The binder covers a mostly helical surface of a DUF2889 domain-containing protein from Leptospira, where hydrophobic patches lie among charged side chains and loops.

Target sequence: MSLRKQIQNIPLGLERNMTVAFWWLFDQKPNIAIIESKLYDRYHDISLLIKVDLSKQVILEFEIEERRTPFSSCPGAIVNYDFLVGKKLNRPALEIAIREYRPLSQHGCIRIDQLLFYAVDNFVSALGYELKRRHIPERWNEEIHNPNSEEFQKRSAAVHQWWIKDRVMKDSCFTMSGAMSDDIARKDLEAEPSITTLLLGLRKSAKD

The starting design is a 72-residue minibinder: GRRFTFADLLDFYDRAIPALRANGLARHIDLVLDIIFHTYMEAVAEDDDDSEEGGVPDDDFFAELRRRLDAM

Co-folded model of the target and the binder:
Amino acid sequence: MSLRKQIQNIPLGLERNMTVAFWWLFDQKPNIAIIESKLYDRYHDISLLIKVDLSKQVILEFEIEERRTPFSSCPGAIVNYDFLVGKKLNRPALEIAIREYRPLSQHGCIRIDQLLFYAVDNFVSALGYELKRRHIPERWNEEIHNPNSEEFQKRSAAVHQWWIKDRVMKDSCFTMSGAMSDDIARKDLEAEPSITTLLLGLRKSAKD
Amino acid sequence: GRRFTFADLLDFYDRAIPALRANGLARHIDLVLDIIFHTYMEAVAEDDDDSEEGGVPDDDFFAELRRRLDAM
């Protein structure tokens, strides 16, 4: 019997929801993102709001909204996060920053830290998806509605072959190890013009 | 030197996509954009410069990219 079937008649215990949402203000100078990272459960209703300079990828402003906390003293932790302003929105930079401020006996909240890193860990992919949505909306709609099409699979395989060689994503998970790479995708990549050839095509078109 | 900024990245998207379509390279748009975007994002994350305009040094990959766009 599947685990799904085993729980059908068991009362739900704790349900914890963590969400992240992005607002993109590309018409401002500097270009801005606002990120909300939210925790909702029986004991927590907390939002972290982060305003980001997209050119520098630094935190310009933050807000912490604590609508429900398990202890009346939890709101006192908010002042412990003033160090976020001016920090780069990436995990190594923020881990260092948090470590520096903890020896000052100003302790944060583990849930706010979780919300911060949830926003950080989703930022790059969310921005990449937004740029595609804005600049190639036809491909965005195709990818959502037809994820199993042969054309979508070929494009995804090409991106996958690049990612398994990328110094950041290489070996980050089973898929990015290349252990299950598609032979068809490998053949397609070997037939693809190089990035240099594609960029040279841009020059040739301008001249013609 | 000059820096390749997020605004330059947006300008690249606006100019390069039509050029790729016009040259029969539309099927490569996703790959080209992914390479450029992630190269940019990695460079910004590693850059220690406190310049007010942000972005990355406009040398190597991004200088060549800008030069090719300007030649269109």
């Amino acid at each position: 019997m599947s685990l799904r079937k085993q729980i059908q008649n068991i009362p739900l215990g704790l349900e914890r929801n963590m969400t992240v949402a992005f607002w993109w203000l590309f018409d401002q100078k500097p270009n801005i993102a606002i990120i909300e990272s939210k925790l909702y459960d029986r004991y927590h209703d907390i939002s972290l709001l982060i305003k980001v300079d997209l050119s520098k990828q630094v935190i310009l402003e933050f807000e912490i909204e604590e609508r429900r906390t398990p202890f009346s003293s939890c709101p006192g932790a908010i002042v412990n996060y003033d160090f976020l302003v001016g920090k780069k929105l990436n995990r190594p930079a923020l881990e260092i920053a948090i470590r520096e401020y903890r020896p000052l006996s100003q302790h944060g909240c583990i849930r706010i830290d979780q919300l911060l890193f949830y926003a950080v860990d989703n930022f790059v992919s969310a921005l990449g998806y937004e740029l595609k949505r804005r600049h190639i909306p036809e491909r965005w709609n195709e990818e959502i509605h037809n994820p199993n099409s042969e054309e979508f699979q070929k494009r995804s395989a090409a991106v996958h072959q690049w990612w398994i060689k990328d110094r950041v994503m290489k070996d980050s998970c089973f898929t990015m190890s290349g252990a299950m790479s598609d032979d068809i995708a490998r053949k397609d990549l070997e037939a693809e013009p190089s990035i240099t050839t594609l960029l040279l095509g841009l020059r040739k078109s301008a001249k013609d | 030197g000059r820096r390749f900024t997020f605004a330059d990245l947006l300008d690249f998207y606006d100019r390069a996509i039509p050029a790729l379509r016009a040259n029969g390279l539309a099927r490569h748009i996703d790959l080209v954009l992914d390479i450029i975007f992630h190269t940019y994002m990695e460079a910004v994350a590693e850059d220690d410069d406190d310049s007010e305009e942000g972005g990355v040094p406009d040398d190597d990959f991004f200088a060549e990219l800008r030069r090719r766009l300007d030649a269109m």

All structures and binding effects here are computed, not measured. Each variant alters the best design so far and is compared with it.

## Variant 1

Problem: With Arg27Ala/Met41Ile, does the binder become less sticky?

Solution: No, it is predicted to be about equally sticky. In binder helix 2, Arg27 only grazes the target, as does alanine. Met41 contacts target Gln57, Phe123, Val124 and Leu127, while the shorter, branched isoleucine keeps only Val124. A new hydrogen bond from binder Tyr40 to target Ser55 may compensate. Neither substitution is kept.

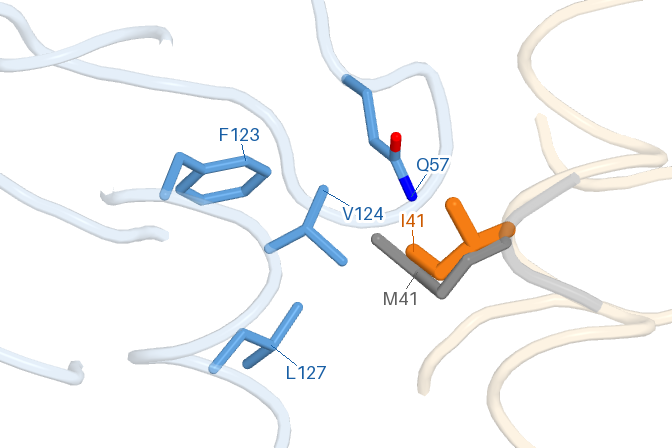
Met41Ile near target Gln57, Phe123, Val124 and Leu127, with the old side chain gray, the new orange and target residues blue. Dashes in these pictures mark polar contacts in a single prediction; only those that persist from model to model count as bonds in the text.

## Variant 2

Problem: What does His28Tyr do to affinity?

Solution: Predicted affinity barely changes. His28, in binder helix 2, rests against target Glu192, and the larger tyrosine also reaches Leu189 and Ile195. The extra contact brings no clear benefit, and histidine stays.

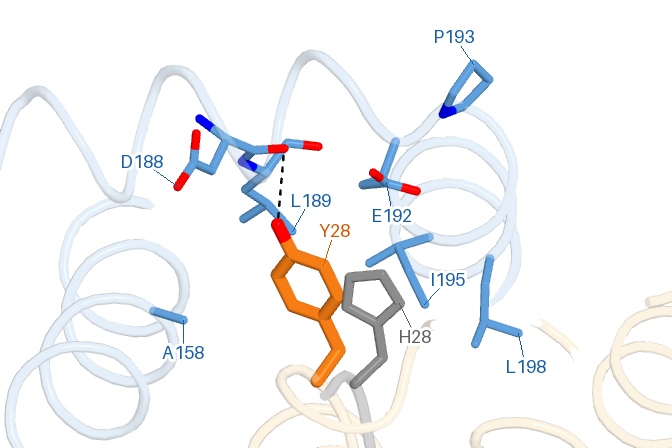
His28Tyr near target Leu189, Glu192 and Ile195.

## Variant 3

Problem: Is Val32Thr/Ile35Leu likely to gain or lose affinity?

Solution: It is likely to lose a great deal, and is dropped. In binder helix 2, Val32 touches target Ile195 and Leu198, and Ile35 meets Trp162. The variant cannot be placed reliably. Threonine's hydroxyl may suit this oily patch poorly, or leucine's different branching may spoil the fit.

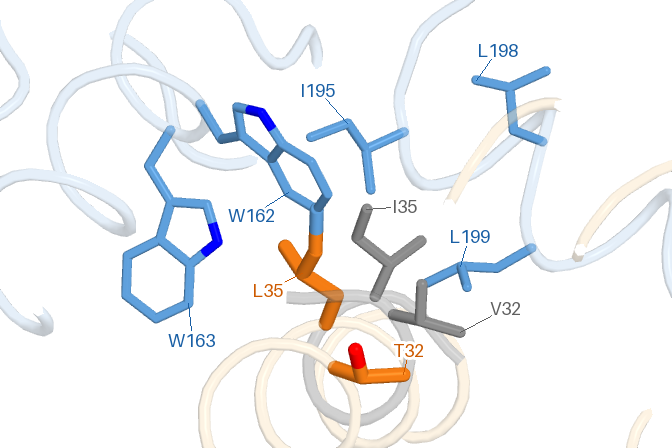
Val32Thr/Ile35Leu near target Trp162, Ile195 and Leu198.

## Variant 4

Problem: Does Phe6Ser make the binder less sticky?

Solution: Yes, far less in the prediction, so phenylalanine stays. Its ring, on binder helix 1, nestles among target Phe26, Asn31, Leu54, Ser55 and Leu127. With small, polar serine, no dependable binding position emerges, suggesting that the ring is an anchor.

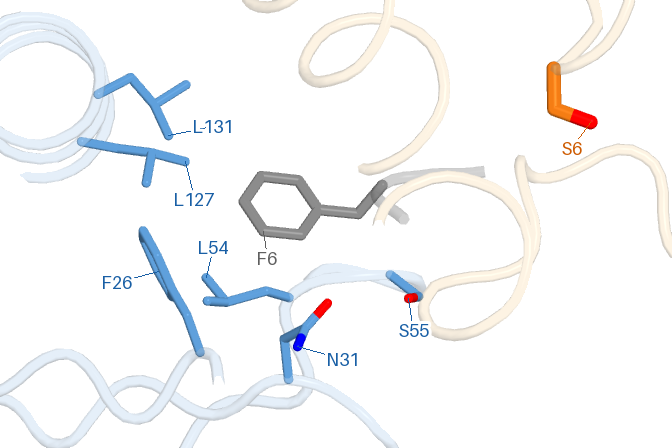
Phe6Ser, overlaid on the earlier pose, near target Phe26, Leu54 and Leu127.

## Variant 5

Problem: How does Leu9Val/Glu52Val affect affinity?

Solution: It raises predicted affinity, and both substitutions carry forward. Binder position 9, in helix 1, brushes target Leu131 before and after. In the binder's loop, Glu52 gives up a backbone hydrogen bond to target Lys56, and valine skims Thr197, Leu200 and Arg203. The binder shifts, bringing its Phe12 against target Leu199, Leu202 and Arg203. This packing may explain the gain, but neither substitution can be credited alone.

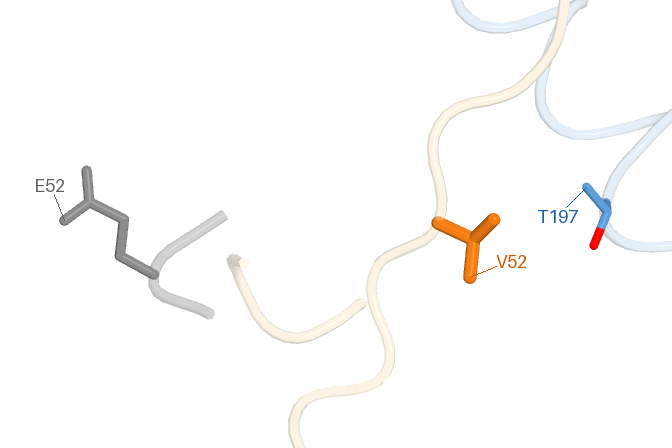
Glu52Val near target Thr197, with the old binder overlaid on the new pose.

## Variant 6

Problem: Should Ala7Asp/His28Tyr gain or lose affinity?

Solution: Probably neither; predicted affinity holds. Binder position 7, in helix 1, hardly touches target Asn31 either way. Binder His28 now lacks a stable contact, whereas tyrosine reaches target Leu189, Glu192 and Ile195. The binder moves and its Phe12 loses its packing, so gains and losses may cancel. The pair is left behind.

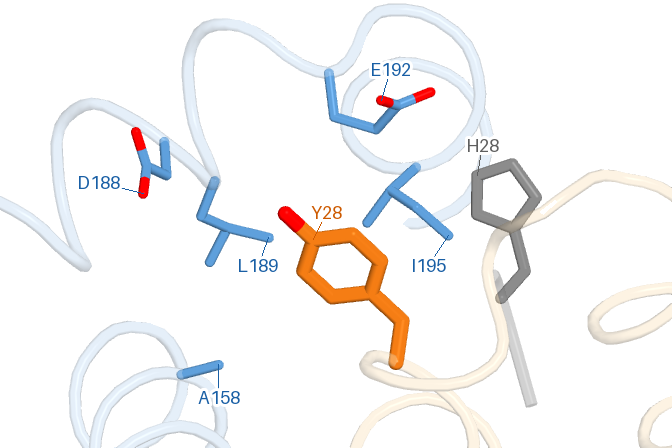
His28Tyr near target Leu189, Glu192 and Ile195, with the old binder overlaid on the new pose.

## Variant 7

Problem: With Phe61Thr, is the binder less sticky?

Solution: Yes, it is predicted to be much less sticky, and is discarded. Phe61, in binder helix 3, covers target Leu198, Gly201 and Leu202, while threonine makes no lasting contact. The binder shifts and its Phe12 disengages again. That happens without a net cost in variant 6, so the missing ring at position 61 is the likelier cause.

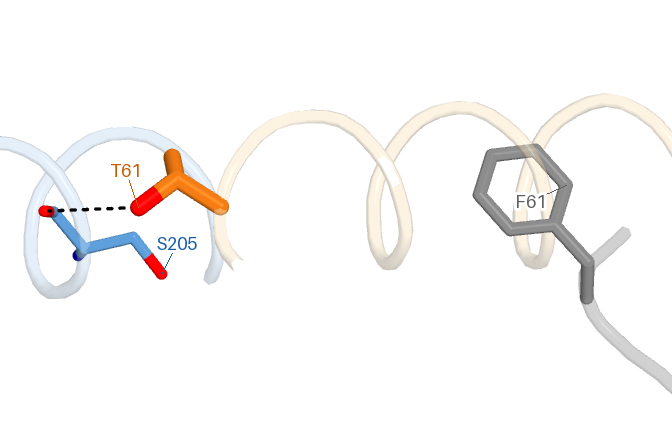
Phe61Thr near target Ser205, with the old binder overlaid on the new pose.

## Variant 8

Problem: What happens to affinity with Ala16Phe/Ala26Gly?

Solution: Predicted affinity falls sharply, and both alanines stay. Binder Ala16, in helix 1, sits against target Leu202, while binder Ala26, in helix 2, grazes target Arg139. The variant's placement is uncertain. Phenylalanine may crowd a snug site, or flexible glycine may loosen its helix.

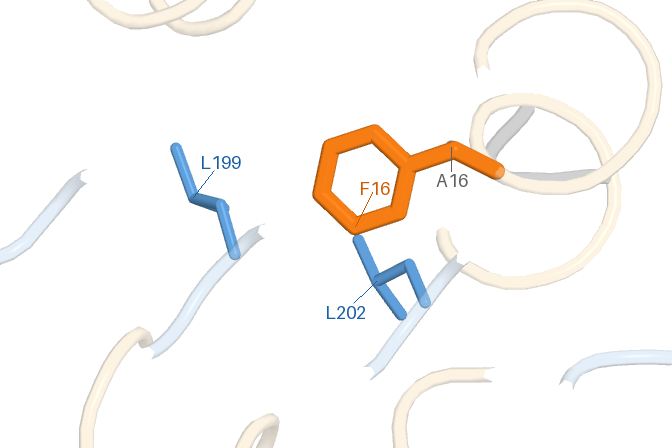
Ala16Phe, overlaid on the earlier pose, near target Leu199 and Leu202.

## Variant 9

Problem: Is His38Ser likely to gain or lose affinity?

Solution: It is likely to lose affinity, and is not kept. His38, in binder helix 2, hydrogen-bonds to target Trp163 and Asp166 and also touches Met169. Serine retains only packing against Trp163. It is polar too, but apparently too short to replace those bonds.

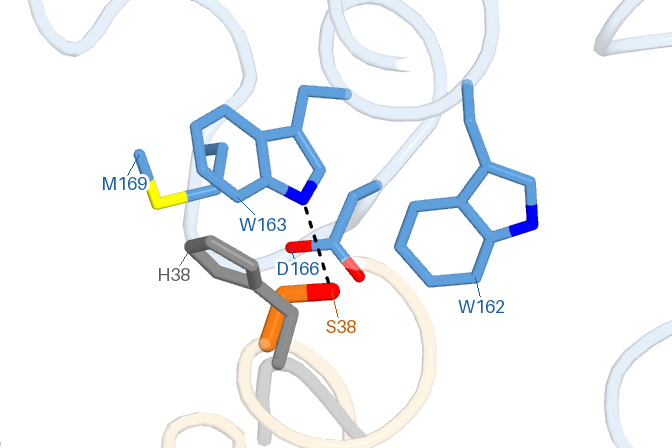
His38Ser near target Trp163, Asp166 and Met169, with the old binder overlaid on the new pose.

## Variant 10

Problem: Does Glu46Ala leave the binder less sticky?

Solution: No, predicted stickiness is about the same. Glu46, in binder helix 2, forms a salt bridge with target Arg167, which alanine cannot. Such bridges often add little when water competes for the charges, as may happen here. Glutamate stays.

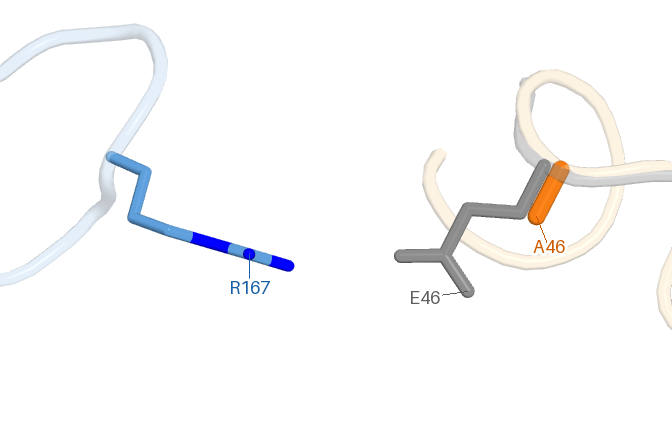
Glu46Ala near target Arg167.

## Variant 11

Problem: What does Ile35Phe/Glu42Asp do to affinity?

Solution: It greatly lowers predicted affinity, and is dropped. In binder helix 2, Ile35 now fits among target Trp162, Ile195, Thr196 and Leu199, while Glu42 lies near the like-charged target Asp166. No trustworthy pose results. Phenylalanine may overfill the site, and aspartate keeps the negative charge while being less suited to a helix; either could matter.

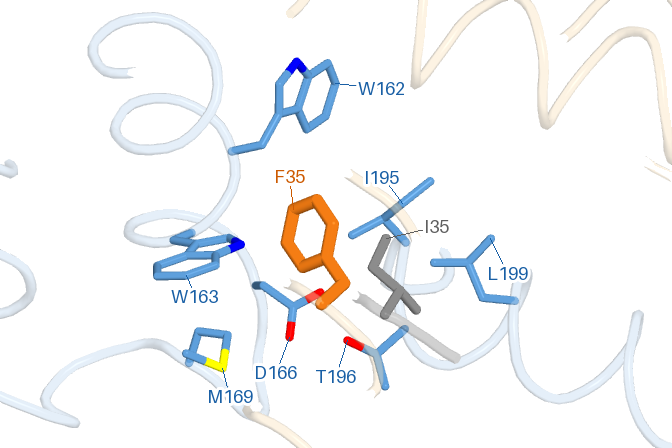
Ile35Phe near target Trp162, Ile195, Thr196 and Leu199.

## Variant 12

Problem: Would you expect Phe12Glu/Tyr13His to gain or lose affinity?

Solution: A large loss is expected, so both aromatics stay. In binder helix 1, Phe12 lies against target Leu199, Leu202 and Arg203, and Tyr13 against Leu131 and His135. The variant has no reliable docking position. Putting a charge beside leucines and shrinking the neighboring ring are both plausible causes.

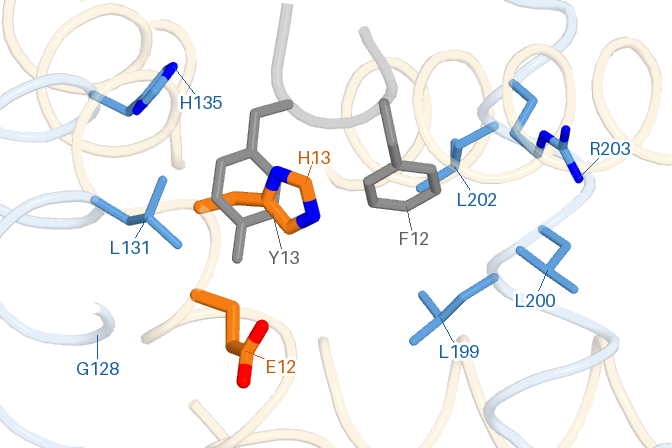
Phe12Glu/Tyr13His, overlaid on the earlier pose, near target Leu131, His135, Leu199 and Leu202.

## Variant 13

Problem: With Phe6Asn/Tyr40Leu, does the binder become less sticky?

Solution: Yes, far less by prediction, and the pair is discarded. Binder Phe6 occupies the patch around target Phe26 and Leu127. Binder Tyr40, in helix 2, hydrogen-bonds to target Gln57 and the Leu54 backbone, which leucine's side chain cannot do. The variant's pose is unresolved. As with serine, a polar residue at position 6 could be enough to explain this.

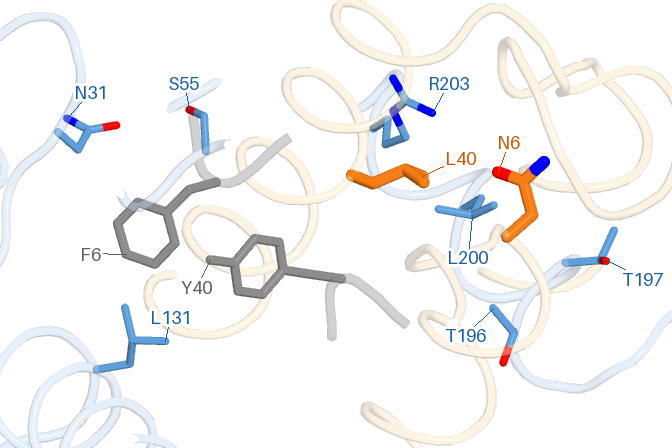
Phe6Asn/Tyr40Leu, overlaid on the earlier pose, near target Asn31, Ser55 and Leu131.

## Variant 14

Problem: How does Asp14Ser affect affinity?

Solution: It raises predicted affinity greatly, and carries forward. Asp14, in binder helix 1, now only skims target His135, Lys207 and Asp208; serine skims just His135. The binder shifts: its Phe6 gains packing and a backbone hydrogen bond with target Ser55, and its Asp11 pairs with target Lys204, though its Ala16 leaves target Leu202. Removing a charge near target Asp208 may allow better seating, but serine's own contact does not explain the gain.

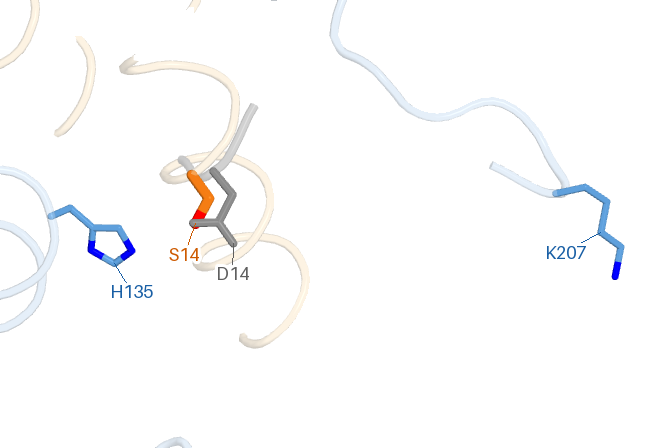
Asp14Ser near target His135 and Lys207.

## Variant 15

Problem: Is Glu42Leu/Leu69Met likely to gain or lose affinity?

Solution: It is likely to lose heavily, and is not kept. Binder Glu42 now touches target Val168, a contact leucine fails to hold. In binder helix 3, Leu69 meets target Thr196 and Leu199, whereas methionine meets Ile195. Nearby binder Asp70 and Ala71 lose hydrogen bonds to target Thr196 and Lys165. The helix end may be unseated, though either substitution could be responsible.

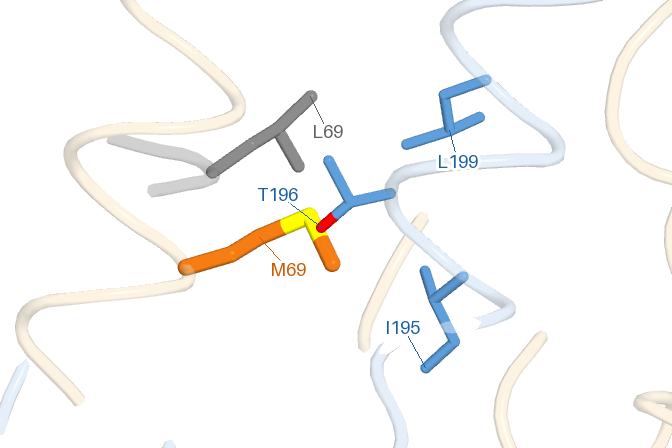
Leu69Met near target Ile195, Thr196 and Leu199.

## What this target wants

The best design overall carries Leu9Val/Asp14Ser/Glu52Val and is predicted to bind far better than the start: GRRFTFADVLDFYSRAIPALRANGLARHIDLVLDIIFHTYMEAVAEDDDDSVEGGVPDDDFFAELRRRLDAM

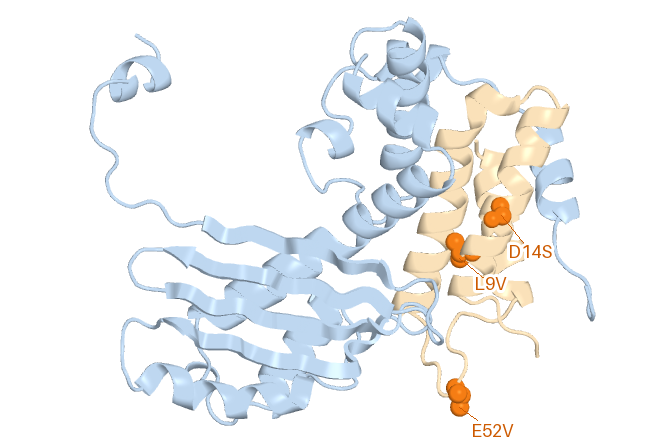
The final complex, with the target pale blue, the binder pale orange and the changed side chains as orange spheres.

The predictions favor an aromatic anchor at binder position 6, against target Phe26, Leu54 and Leu127, and histidine at 38, beside target Trp163. They also favor keeping binder Phe61, although it is not among the final design's main contacts. Binder Phe37, never varied, covers target Val124, Leu127 and Leu131.

Paired substitutions suggest, less firmly, keeping aromatics at binder positions 12 and 13, alanine at 16, and fitted aliphatic side chains at 32, 35 and 69. These face target Leu131, Trp162 and the helix bearing Leu199 and Leu202.

At binder position 14, small, neutral serine is favored over aspartate, and the valines at 9 and 52 are favored as a pair. Extra contact at 28 and the salt bridge at 46 appear to matter little. Above all, the predictions argue against replacing the binder's packed rings with small or polar side chains, and caution against adding bulk where the fit is already close.